# A minibinder against a pyrrolo-quinoline quinone repeat domain-containing protein

The binder covered a patch of this pyrrolo-quinoline quinone repeat domain-containing protein where a short helix, an exposed strand edge and a largely hydrophobic sheet face came together.

Target sequence, possibly one domain of the protein: MIGYTPETGATRRTALSTALEQAQGTVHEGIAHLMATGGTLTAVDLEAGEQLWSLETGLTRGSAPVSDGRHVYLTAPDGRLLAVDARSGRLAGHTPSRLGEAGTVAAALPAPVVADGRVYASAPDGTVFAVNGRDPGAW

Starting minibinder, 71 residues: SRDVYIRKVDGDYQVILDDDEILTFRASSEAEAVAAVMAVFAVLGGARFTYDGDDRVEIDGERYLRLRLVR

Folding the sequences together gives this model.
């Protein structure tokens, strides 16, 4: 019989650190959204103590997320602004890429800012632009 | 030996396990950040921690809130 043994504390710590991938998160009205470095966006309901959904965004250097309760917004290294439905995890829309002459950026762009129904985002072309957060399908 | 340390850096809460920053949270208060961290560790990491707002430690000149692992 292979009576294998419990793992050490160091082994457990390593597994937990890997699972979280140095995620960046935000909390809005009792829901946490976490964007992992590897591109997985996850929603956790804090009151229920359960995962609501996860989405593979494909962004290895996406921004930290920001939420207005209806959507979670992220920027991509190619200057797109993405909107994900905060409750379902469905991609609701994205803007076109906005590249400067140097192309994509190596470092993650700053998180978008939400104010008065508008979403403000930075792009690699050096601009800051804004869109209506109410209808990401029209972006 | 398996405690989580949290401190606020600007508008974000830095979360450290065993000397590694393993995540950050944008939150409006420490209580909100703690609730998020505790829920995330339970759901995604399978680990539960307790919260005592008076449990603070200084490490290398920085003050941290400490959450204790529960078995």
């Amino acid at each position: 019989m292979i009576g294998y043994t419990p793992e050490t504390g160091a082994t457990r710590r390593t597994a937990l650190s890997t699972a979280l991938e140095q995620a960046q998160g935000t909390v809005h009205e009792g829901i946490a959204h976490l964007m992992a470095t590897g591109g997985t966006l996850t929603a956790v309901d804090l009151e229920a103590g359960e995962q609501l959904w996860s989405l593979e965004t494909g962004l290895t250097r996406g921004s930290a997320p920001v939420s207005d309760g209806r959507h979670v917004y992220l920027t991509a290294p190619d200057g797109r602004l993405l909107a994900v439905d905060a409750r379902s995890g469905r991609l609701a829309g994205h803007t076109p890429s906005r590249l400067g002459e140097a192309g994509t950026v190596a470092a993650a762009l700053p998180a978008p800012v939400v104010a008065d129904g508008r979403v403000y985002a930075s792009a690699p072309d050096g601009t800051v632009f804004a869109v209506n957060g109410r209808d990401p399908g029209a972006w | 030996s398996r405690d989580v340390y949290i401190r606020k850096v600007d508008g974000d809460y830095q979360v450290i396990l065993d000397d590694d920053e393993i995540l950050t949270f944008r939150a409006s208060s420490e209580a909100e950040a703690v609730a998020a961290v505790m829920a995330v560790f339970a759901v995604l990491g399978g680990a539960r921690f307790t919260y005592d707002g008076d449990d603070r430690v200084e490490i290398d000149g920085e003050r941290y809130l400490r959450l204790r692992l529960v078995r």

All structures were modelled, and all effects on binding were predicted from those models rather than measured.

At the start, binder strand 3 ran along the target's strand edge, with I22, T24 and R26 making backbone hydrogen bonds to target Q22, A23, G25 and V27. Binder helix 1 covered target L16, L20, L34 and L46, while binder D18 and D20 formed salt bridges with target R13. Each candidate carried a pair of substitutions and was compared with the template, the best design up to that point.

## The hydrophobic sheet face

Y13W/V40L was a much poorer predicted binder than the starting template. Position 13 made no lasting target contact with either side chain. Binder V40 had rested against target L20, L34 and V44, whereas the longer leucine exchanged L20 for L46. The binder shifted, and its L23 and F25 lost contacts, suggesting that added bulk under the helix disturbed the neighbouring strand.

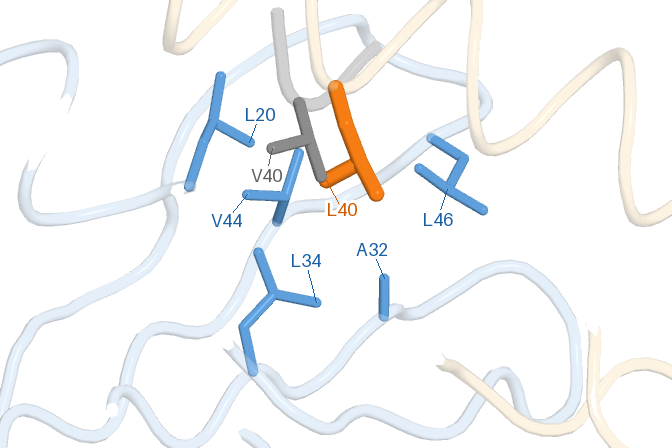
V40L near target L20, L34, V44 and L46, with the old side chain gray, the new one orange and target residues blue. Throughout, dashed lines are the polar contacts of just the one model drawn; only those that persist from model to model count as bonds in the text.

F25E/E32D brought a large predicted loss. Binder F25 had covered target G25, T26, V27, A32 and L34, and binder E32 had touched V27. The candidate could not be placed reliably, possibly because a carboxylate is costly to bury against such a nonpolar patch.

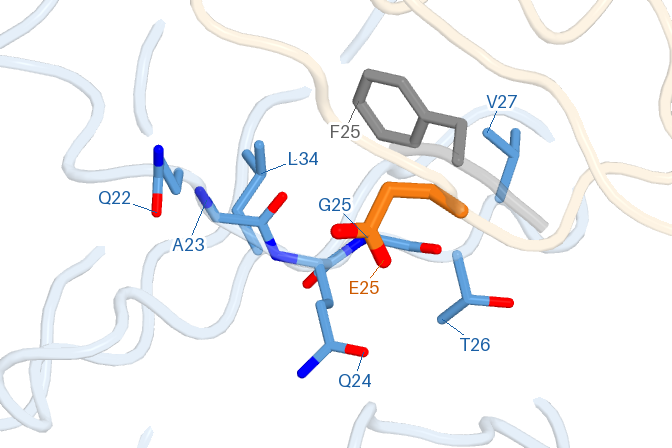
F25E, overlaid on the template's pose, beside target G25, T26, V27 and L34.

L17F/L44F was a better predicted binder and became the template. Binder L17 had only grazed target L16, but F17 settled against it. Binder L44 had met target T42, and F44 also reached A19, L20 and L34. The rings probably filled hydrophobic space well enough to outweigh contacts lost by binder F25 and V43, although neither substitution was tested alone.

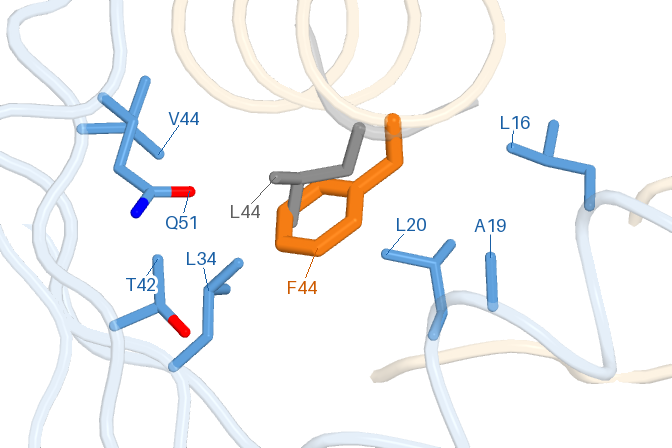
L44F among target A19, L20, L34 and T42.

L23V/A39V was predicted to impair binding severely. The binder adopted a different pose, in which position 23 left target L20 and A23 for S17, and position 39 left target L46 for L34 and T42. Both side chains remained hydrophobic, so the difficulty probably lay in their size and shape.

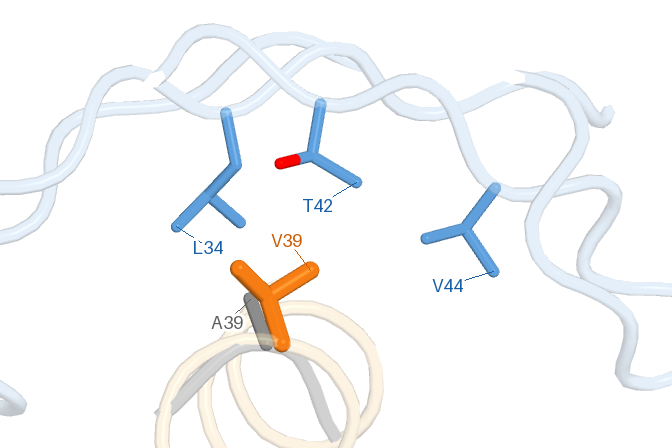
A39V near target L34, T42 and V44, with the old binder overlaid on the new pose.

F25Y/F41M also gave a large predicted loss. In the template, F25 lay against target G25, V27 and L34, and F41 against target L16. No dependable pose emerged for the candidate. A hydroxyl in nonpolar surroundings, or a flexible chain in place of a rigid ring, could have been responsible.

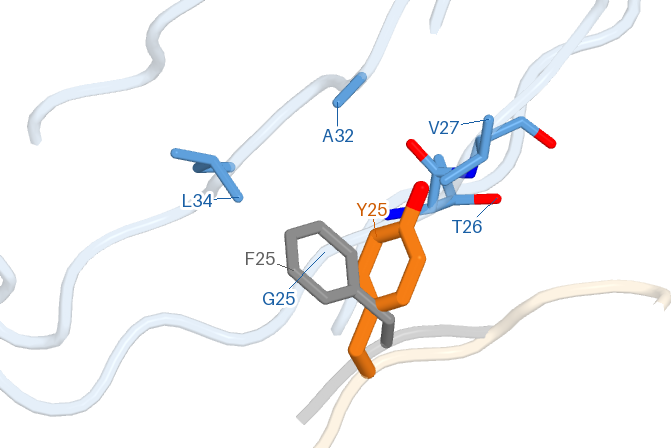
F25Y, superimposed on the template's pose, near target G25, V27 and L34.

A36N/A39L was a far poorer predicted binder. Both binder alanines had sat against target L46, and their replacement left the binding geometry uncertain. Alanine lets a helix approach a surface closely, so larger side chains may have held it away.

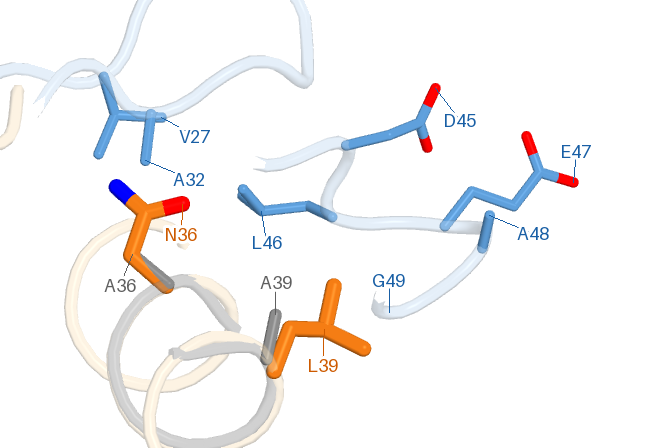
A36N and A39L, placed on the template's pose, around target V27, D45 and L46.

## The strand edge and its surroundings

For L23F/T24P, the predicted loss was large. Binder L23 had fitted against target L20 and A23, while binder T24 made backbone hydrogen bonds with target A23 and G25. The candidate found no convincing placement. Proline lacks the amide hydrogen used in strand pairing, and phenylalanine may have added crowding.

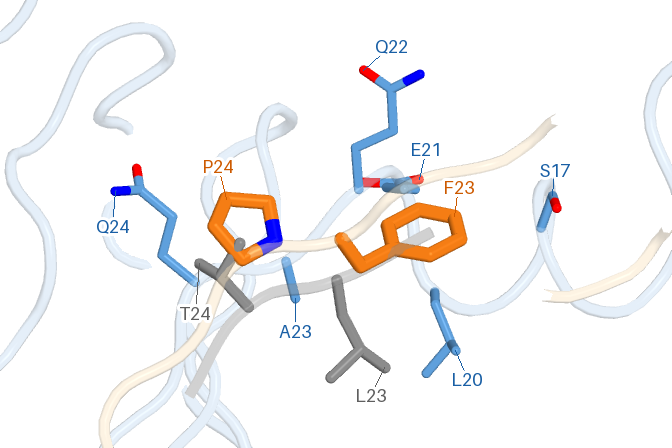
L23F and T24P, overlaid on the template's pose, beside target L20, Q22 and A23.

F25Q/V40Y was predicted to impair binding greatly. Binder F25 had contacted target G25, V27 and L34, and binder V40 had contacted L20 and L34. The new arrangement was unresolved, but a polar amide and a bulky phenol plausibly suited this hydrophobic cluster badly.

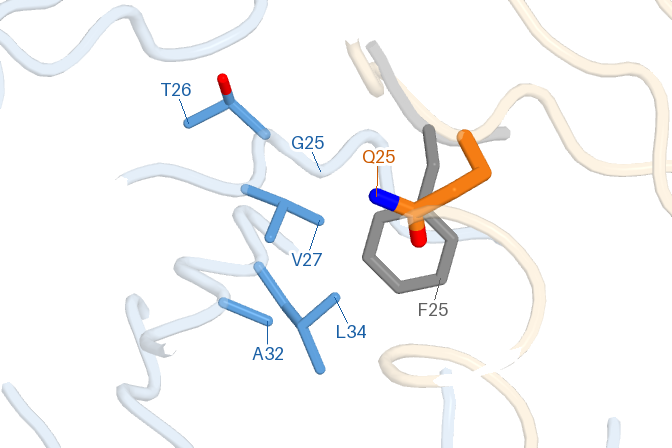
F25Q, set on the template's pose, near target G25, V27 and L34.

Q14R/I16L left predicted binding essentially unchanged and was not carried forward. Neither of these strand 2 positions engaged the target consistently before or after, which probably explained the tolerance.

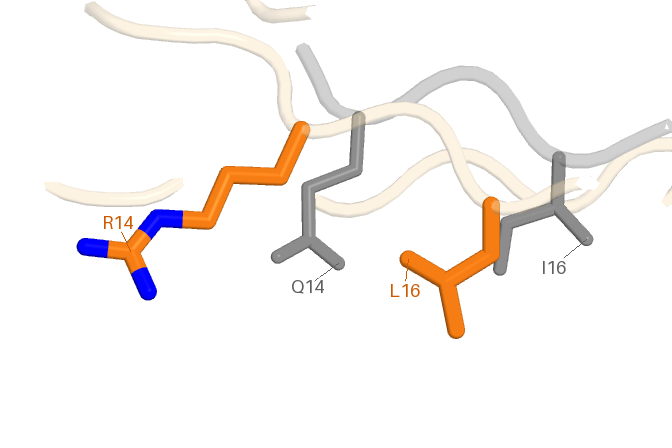
Q14R and I16L, with no target residue near enough to be drawn.

D18Q/A39N produced a large predicted loss. Binder D18 no longer held a stable target contact in this template, whereas A39 still touched target L46. The candidate had no trustworthy pose. A larger, polar residue at 39 was the likelier cause, in keeping with the other enlargements there, though it was not isolated.

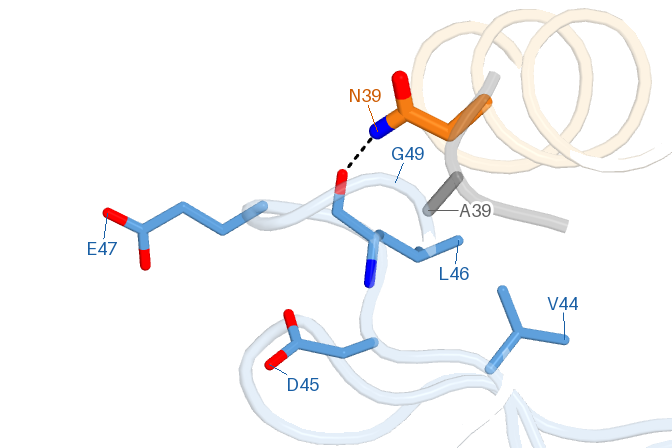
A39N near target V44, D45 and L46.

F25V/R26K was a much poorer predicted binder. Binder R26 had touched target T26 and bonded through its backbone to G25 and V27, beside the patch covered by binder F25. The candidate's placement was uncertain. Lysine can make the same backbone bonds, so valine's short reach or the loss of arginine's side-chain packing may have mattered.

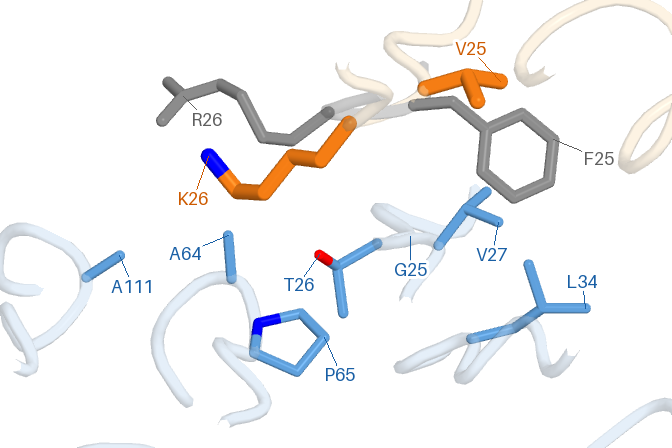
F25V and R26K, overlaid on the template's pose, beside target G25, T26, V27 and L34.

## The ends of the binder helix

E32L/V43Y led to a large predicted loss. The binder took up another pose, with L32 touching target G25 and T26 as well as V27, the former partner of E32. Binder V43 had met target E50, but Y43 found no regular partner. Extra contacts at one end of the helix apparently did not compensate for the rearrangement.

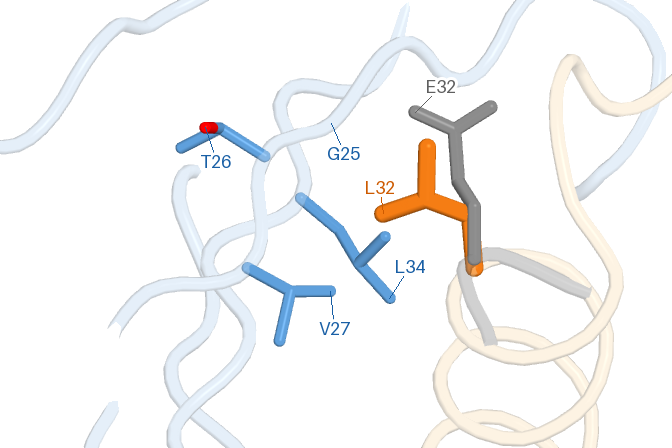
E32L near target G25, T26 and V27, with the old binder superimposed on the new pose.

## The side chains of the paired strand

L23Q/T24A was predicted to impair binding sharply. The template's L23 had contacted target L20 and A23, and its T24 had paired with the target backbone. The candidate could not be positioned with confidence. Glutamine brought polarity to a nonpolar contact and alanine favors strands less than threonine does, so either could have contributed.

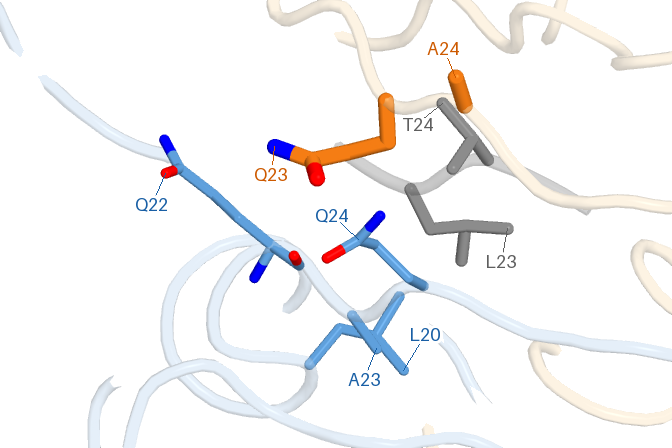
L23Q and T24A, placed on the template's pose, near target L20, Q22 and A23.

I22M/L23Q was likewise a far poorer predicted binder. Binder I22 and L23 had both leaned on target L20 in this template, and no reliable pose remained after substitution. The recurrence of L23Q with a different partner strengthened the inference that position 23 needed its leucine.

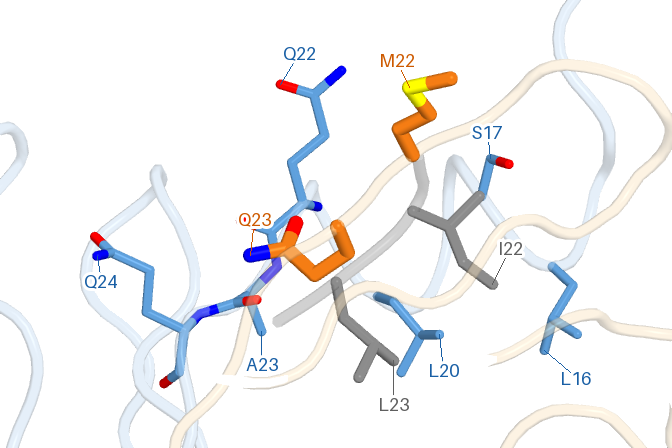
I22M and L23Q, overlaid on the template's pose, near target S17, L20 and A23.

I22L/F25I gave a predicted gain and became the template. Position 22 traded its contact with target L20 for a backbone hydrogen bond to target Q22, while binder F17 and F41 now reached L20. Binder I25 only brushed target G25 and V27, binder V40 lost target L34, and binder E21 approached the like-charged target E21. Better strand pairing and packing around L20 may have outweighed these costs. The contacts did not explain why isoleucine at 25 fared so differently from valine, and the accompanying substitutions differed too.

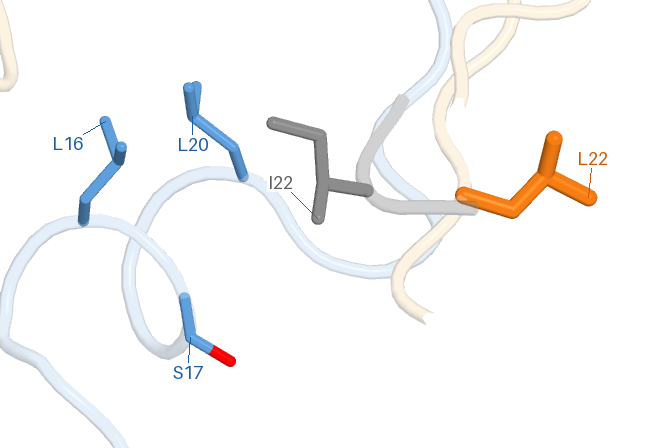
I22L beside target L16, S17 and L20.

## The polar rim

D20R/A42K made no appreciable difference to predicted binding, and the template was retained. Neither original residue had a consistent target contact in the template. Binder R20 formed a salt bridge with target E21, and binder K42 hydrogen-bonded to the backbone of target A48 and touched G49. However, binder R2 came near the similarly charged target R13, while binder F17 exchanged target L20 for R13 and F44 lost target A19. These changes may have cancelled out, and exposed polar contacts often add little because water competes for them.

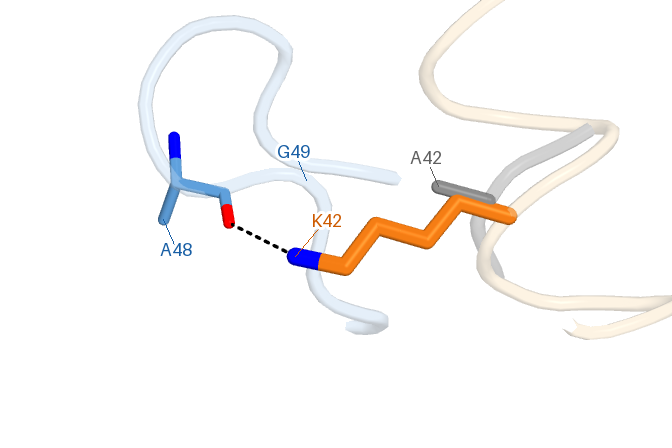
A42K beside target A48 and G49.

## The interface as a whole

The best design carried L17F/I22L/F25I/L44F. It was a far better predicted binder than the starting design, with a confidently modelled interface.

Final sequence: SRDVYIRKVDGDYQVIFDDDELLTIRASSEAEAVAAVMAVFAVFGGARFTYDGDDRVEIDGERYLRLRLVR

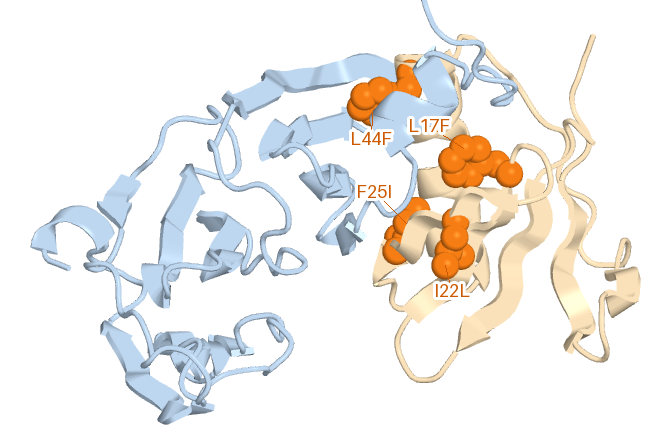
The final complex, with the target pale blue, the binder pale orange and side chains that differ from the start as orange spheres.

The predictions favored a binder strand paired to the target edge through the backbones of L22, T24 and R26, with hydrophobic side chains gathered around target L16 and L20. These were phenylalanines at binder positions 17, 41 and 44, leucine at 23 and a compact valine at 40. Small alanines at 35, 36 and 39 lay against target L46, and position 25 accommodated phenylalanine or, alongside L22, isoleucine. At the margins of the final model, binder E32 and V43 touched the target sheet, and binder E21 bonded to target R13 and S17.

Because substitutions came in pairs, individual effects remained inferences. With that caution, the predictions argued against proline in the paired strand, polar side chains at 23 or 25, resizing L23, and added bulk at 36, 39, 40 or 43. They favored close hydrophobic packing and intact strand pairing over extra charged contacts at the rim.